Changing a nanobody against a Geomicrobium DUF4162 protein

The target is a DUF4162 domain-containing protein from an unclassified Geomicrobium, possibly just one domain of it.

Target sequence: MNNGQQVAYGSLQQIKAAYRSRTIRIKADFSLDYLLTLNGVIDVQEEAHETRVVVQTEAIVNAVFEALHNKGNVQLFAVEEPTLHDIFIDKAGSAHA

Starting nanobody, numbered sequentially along the chain: QVQLVESGGGLVQAGGSLRLSCAASGSISKDNNMGWYRQAPGKERELVAAIKSNGKTVYADSVKGRFTISRDNAKNTVYLQMNSLKPEDTAVYYCNFIERLRHWPIPGAINYWGKGTPVTVSS

Computed backbone of the complex, before any changes:
């Protein structure tokens, strides 16, 4: 869209609007790969101790939660959104707070 | 820069078969998903099948038992064998590569899309 050139301006609302996606941290005793079949799920990333599910928008979070029903045990379900701090830390190459 | 080239689409009668292929060129992480999405006119793009670098697969319920996804890591190529085709399978099929992002920013993955290859299943 023509307005995409304004995304780089420093408005926090525009930055957050450009990053409308969410990462859901899930710890479960069953495979979560099937979540890729849900509309709006971008990726399912298995890590050593949890799975990160990337979704297009926050509106998809409930669909992910409902899709866990009757599949097994879920020990963690947590929704993350990015912050400007996370963006700057990644560009700078390190740091924990 | 990753470039995706699809092939294998076309016109086929119901009950027939097609094999789609998609080759990725450029530098791409080995820790990725390859997949196929489809979009019929007036509908949203939907996942058909995905395959991880370790060979794990995911299928939409509507294609389970009829479609088989596979990959050739040496050629950076993903295939979709489509058997027992139905008119409902008529769509443009898009190749997809997903590179994982281990650090912020959002989204936690980068999607790369092909231009699509049309598949028409006549009754």
């Amino acid at each position: 869209m023509n307005n995409g050139q304004q995304v780089a301006y420093g408005s926090l609302q525009q930055i957050k609007a450009a990053y409308r996606s969410r990462t859901i941290r899930i710890k479960a005793d069953f495979s979560l790969d099937y979540l890729l079949t849900l509309n709006g799920v971008i990726d399912v990333q298995e890590e050593a101790h949890e799975t990160r599910v990337v979704v297009q928008t926050e509106a998809i979070v409930n669909a992910v939660f409902e899709a866990l029903h009757n599949k097994g045990n879920v020990q963690l379900f947590a929704v993350e959104e990015p912050t400007l701090h996370d963006i700057f830390i990644d560009k700078a190459g390190s740091a924990h707070a | 820069q990753v470039q995706l080239v699809e092939s294998g689409g076309g016109l086929v009668q119901a009950g027939g078969s097609l094999r789609l292929s998609c080759a990725a060129s450029g530098s791409i992480s080995k820790d990725n998903n390859m997949g196929w999405y489809r979009q019929a006119p007036g509908k949203e793009r939907e996942l058909v099948a995905a395959i991880k670098s370790n060979g794990k697969t995911v299928y939409a319920d509507s294609v389970k038992g009829r479609f088989t996804i596979s990959r050739d890591n040496a050629k950076n190529t993903v295939y979709l064998q489509m058997n027992s085709l139905k008119p409902e399978d008529t769509a443009v099929y898009y190749c997809n590569f997903i590179e994982r992002l281990r650090h912020w920013p959002i989204p936690g993955a980068i999607n790369y899309w092909g231009k699509g290859t049309p598949v028409t299943v006549s009754s």

All structures and outcomes here were predicted by computer, and none has been tested in the laboratory.

Round 1 made A50P/V58P/Y59F in the binder's CDR2, and the variant was predicted to bind more weakly than the start. Two prolines restricted the backbone, and a tyrosine lost its hydroxyl. Neither design had a reliable placement on the target, so there were no contacts to explain the difference.

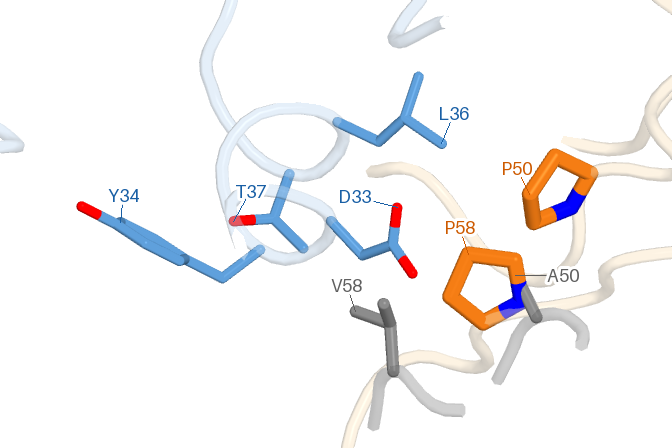
V58P and A50P near target D33, Y34, L36 and T37, with old side chains in gray, new ones in orange and target residues in blue. Only one of the repeated predictions is pictured each time, with dashes for its possible hydrogen bonds; the description keeps to bonds found in a majority of the models.

In round 2, N33Y/P105V/A109L was predicted to diminish binding. It put an aromatic ring in CDR1 and two branched hydrophobic side chains in CDR3. The binder still had no trustworthy position, and the loss could not be assigned to any one change.

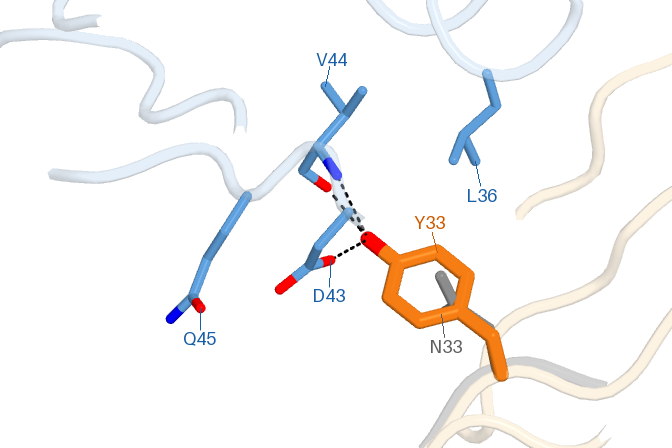
N33Y with target L36, D43, V44 and Q45.

Round 3 tried R102L in CDR3, which was also predicted to bind more weakly. A long, positive side chain became a shorter, nonpolar one, but with the placement still uncertain the cause remained unknown. The starting sequence was kept.

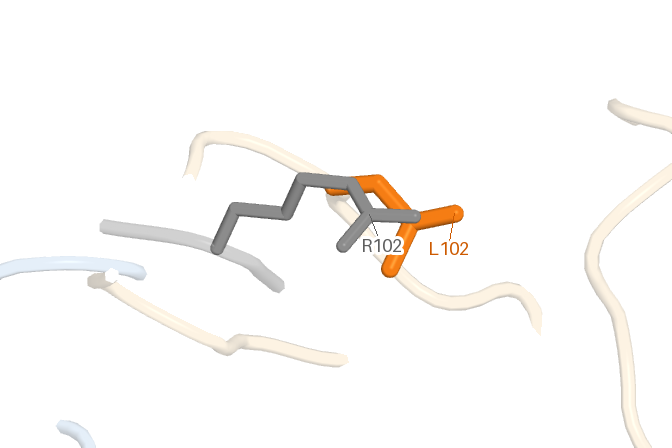
R102L, with no target residue near enough to be drawn.

Round 4 introduced K52W in CDR2, and this was predicted to boost binding greatly. The nanobody now settled into a defined position. W52 lay against target D33 and L36 in a helix and V44 in a strand, and it made hydrogen bonds to target D43 and the backbone of V44. Tryptophan offers a broad, rigid surface together with a hydrogen-bond donor, which probably suited this partly nonpolar, partly polar patch. The variant became the best design so far.

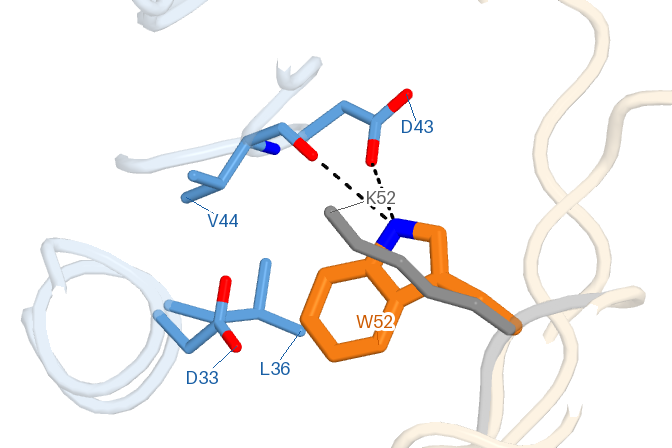
K52W with target D33, L36, D43 and V44.

With N33R/W52F/R100Q in round 5, the nanobody was predicted to bind much more weakly. F52, smaller than tryptophan and lacking its ring NH, kept only the contact with target L36. In CDR3, Q100 still rested on target Q45 but replaced arginine's salt bridge to target D43 with a hydrogen bond. Binder R33 gave up asparagine's hydrogen bond to D43, instead touching target L36 and bonding to the backbone of I42. Binder K56 gained a contact with target D33. Several interactions had been weakened at once, so no single change could be blamed.

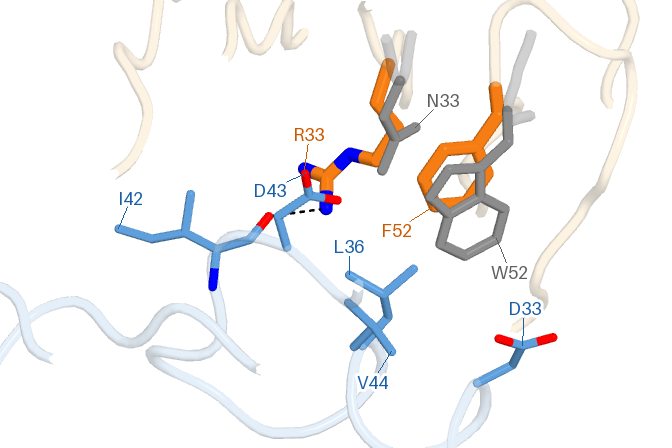
W52F and N33R with target D33, L36, I42, D43 and V44.

Round 6 made R100E alone, a change predicted to diminish binding sharply. R100 had paired with target D43 and leaned on Q45. Glutamate instead brought a negative charge close to that aspartate, and the binder shifted on the target. Repulsion in place of attraction was a likely cause.

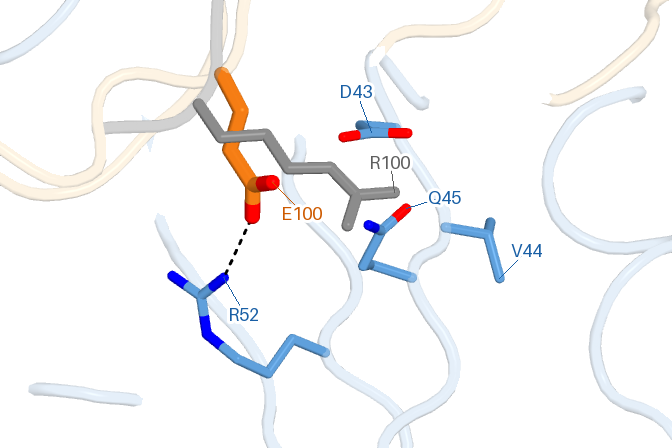
R100E with target D43, V44, Q45 and R52.

R100T, in round 7, was likewise predicted to bind far more weakly. Threonine still touched target Q45 and made a hydrogen bond to D43, but could not form a salt bridge. Since both a neutral and an acidic replacement fared badly, this position seemed to need arginine's positive charge, its reach, or both.

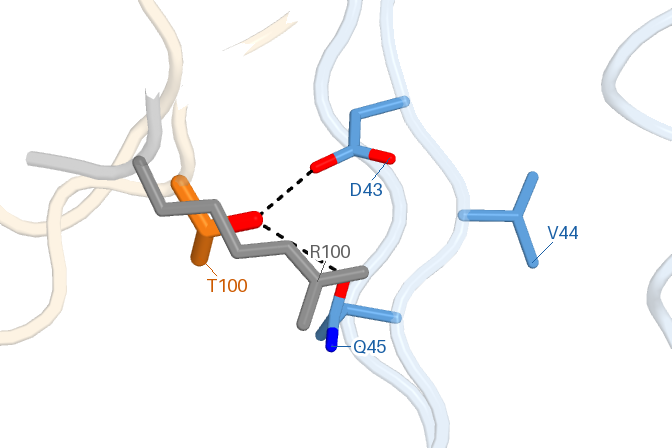
R100T with target D43, V44 and Q45.

Round 8 combined W52K/I98V/W104V and was predicted to diminish binding. K52 formed a salt bridge with target D33 and kept the hydrogen bond to the V44 backbone, but lost tryptophan's packing and its bond to D43. In CDR3, V98 touched target I42 and D43 as isoleucine had, while V104 rested on target D90, which W104 had only grazed. The binder shifted, bringing its V58, H103 and I106 against target D33, D90 and E80, respectively. Given round 4, losing the ring at 52 was a plausible cause, though this round did not isolate it.

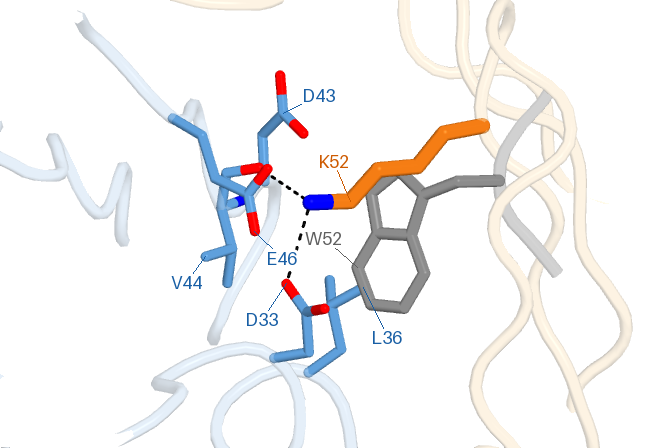
W52K with target D33, L36, D43, V44 and E46.

In round 9, P105S in CDR3 left predicted binding about the same. Proline had only brushed target D86, in a helix, whereas serine made a hydrogen bond to it. Such a bond can add little when both partners could otherwise bond to water. The change was not kept.

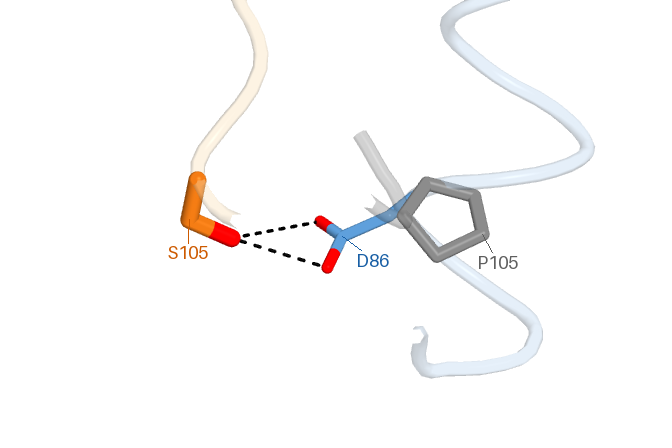
P105S with target D86.

Round 10 tested N33D, and the variant was predicted to bind much more weakly. Binder N33 had made a hydrogen bond to target D43, and with aspartate there the nanobody no longer had a dependable placement. The two side chains are nearly the same size, so the likely trouble was exchanging a hydrogen-bond donor for a negative charge beside another acid.

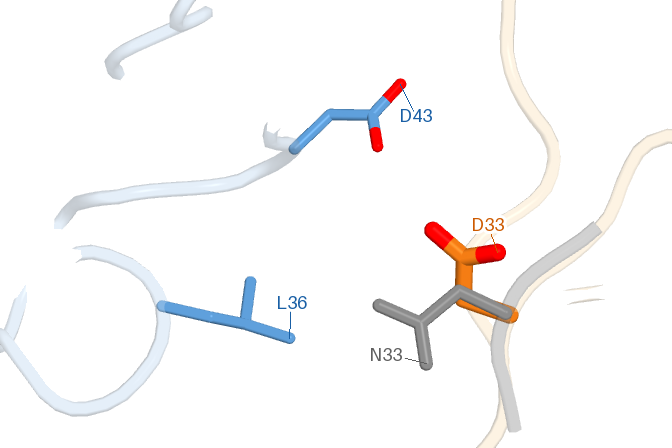
N33D with target L36 and D43.

A large drop in binding was also predicted for I98E in round 11. Isoleucine had sat against target I42 and D43, and the glutamate variant could not be placed with confidence. A carboxylate was probably a poor neighbor for both the nonpolar I42 and the acidic D43.

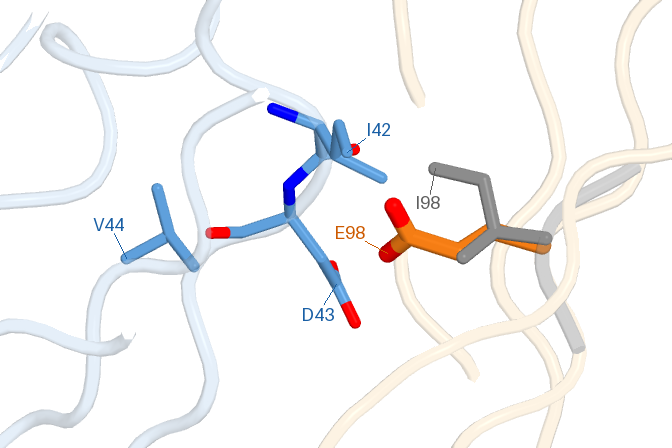
I98E with target I42, D43 and V44.

Round 12 made I98V on its own, and the nanobody was predicted to bind more tightly. Valine, one carbon smaller, kept the contact with target D43 but no longer reached I42. The contacts did not explain the gain, although a compact nonpolar side chain may simply have fitted better. The result also suggested that I98V had not caused the loss in round 8. This variant, carrying K52W/I98V, became the best design so far.

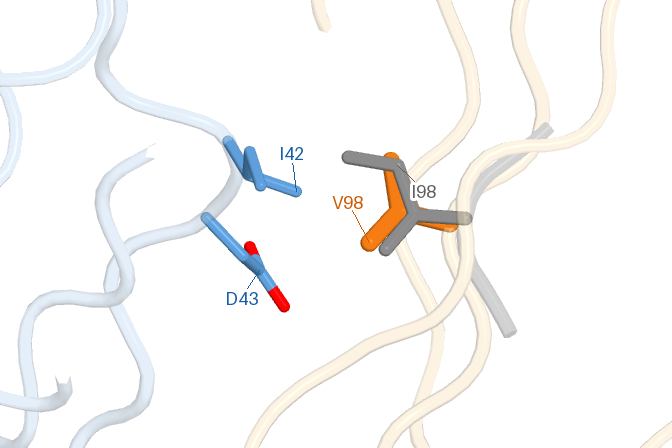
I98V with target I42 and D43.

For I106P in round 13, predicted binding was essentially unchanged. Isoleucine in CDR3 had touched target A18 and P82, while proline touched target E80 instead. This part of the loop seemed able to trade partners at little cost, and the change was set aside.

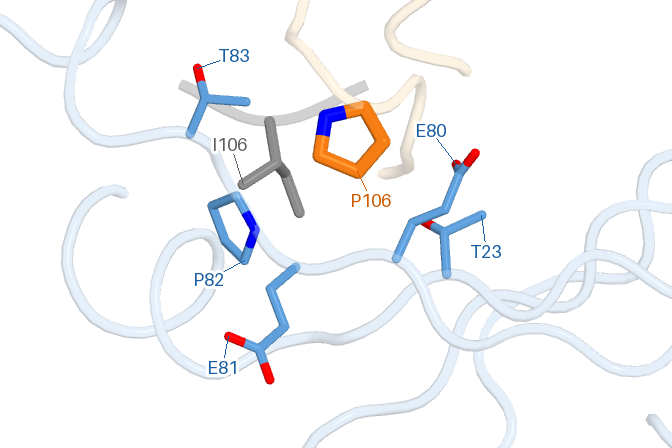
I106P with target T23, E80, E81, P82 and T83.

Round 14 applied N33D to the design containing V98, and it was again predicted to diminish binding greatly. As in round 10, the asparagine that bonded to target D43 was gone, and so was any reliable placement. The repeat supported the idea that an acid was unwelcome next to D43.

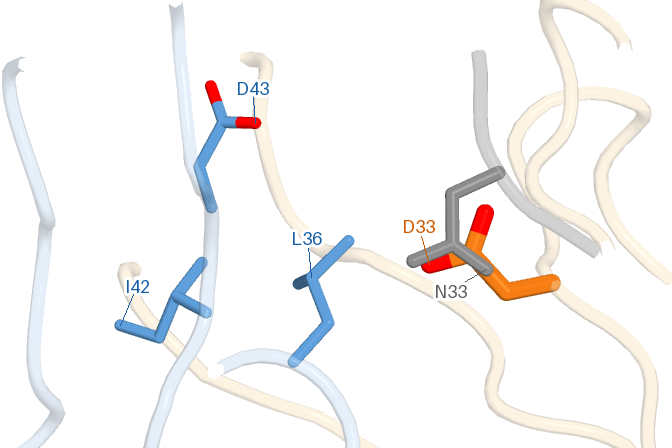
N33D with target L36, I42 and D43.

Round 15 changed three neighbors in CDR3, W104M/P105F/I106M, with little effect on predicted binding. M104 reached target D90, where tryptophan had made no lasting contact. F105 lost the contact that proline had with target A18 in the best design so far, and M106 kept target P82 but lost A18. Gains and losses may have cancelled, or this stretch may have contributed little. None of the changes was kept.

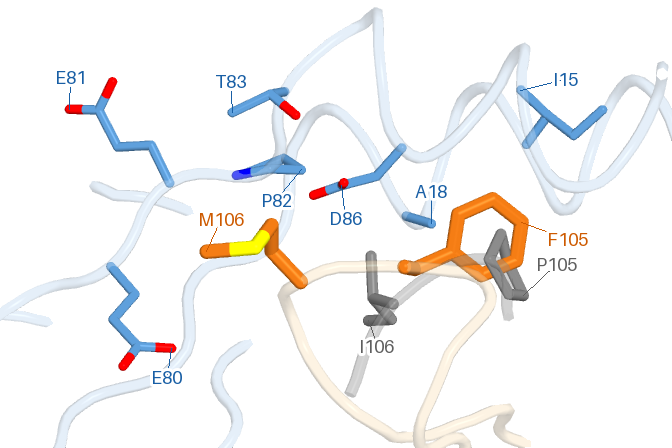
I106M and P105F with target I15, A18, E80, E81, P82, T83 and D86.

In round 16, N33T/K56R/I106P was predicted to boost binding. Binder T33 preserved the hydrogen bond to target D43. In CDR2, R56 kept lysine's salt bridges with target D33 and E46 and also packed against E46, as arginine's broad, flat end is well suited to do. P106 rested on target D86 in place of A18 and P82. I106P alone had made little difference, which pointed toward the other two changes or the combination, but neither had been tested separately. All three were kept.

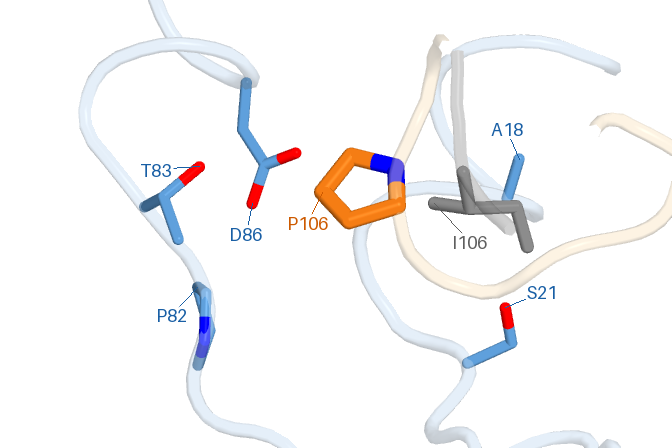
I106P with target A18, S21, P82, T83 and D86.

The best design overall therefore carried N33T/K52W/K56R/I98V/I106P. It had a confidently modelled interface and was predicted to bind far more tightly than the start.

Final sequence: QVQLVESGGGLVQAGGSLRLSCAASGSISKDNTMGWYRQAPGKERELVAAIWSNGRTVYADSVKGRFTISRDNAKNTVYLQMNSLKPEDTAVYYCNFVERLRHWPPPGAINYWGKGTPVTVSS

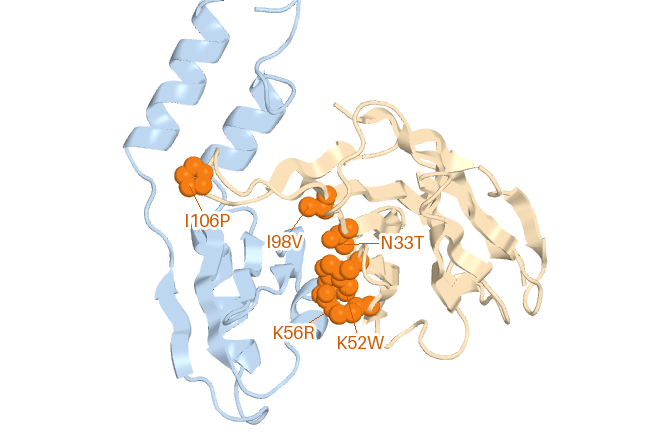
The whole final complex, with the target in pale blue, the binder in pale orange and side chains that differ from the start as orange spheres.

Taken together, the predictions favored a binder centered on the target's I42 to E46 strand and the nearby helix bearing D33 and L36. Tryptophan at binder position 52 bridged the two, supplying both packing and hydrogen bonds. Around it, the predictions favored a small neutral hydrogen-bond donor at 33, facing target D43, and a compact nonpolar residue at 98, where valine touched target I42 and D43 in the final model. Position 56 carried a positive side chain between target D33 and E46. Arginine was preferred at 100, although in the final model it lay on target Q45 and bonded to the E46 backbone, without its earlier salt bridge to D43.

Other binder residues extended the final interface, though their individual contributions were not established. R102 paired with target E47, L47 and V58 packed on target L36, and framework E44 bonded to target N39. Binder residues 107 to 110 added packing on target Q14, S21 and V54 and backbone hydrogen bonds to T23 and Q45. Positions 104 to 106 tolerated varied side chains. Above all, the predictions argued against acids at 33, 98 or 100, all close to target D43, and against giving up W52 or R100.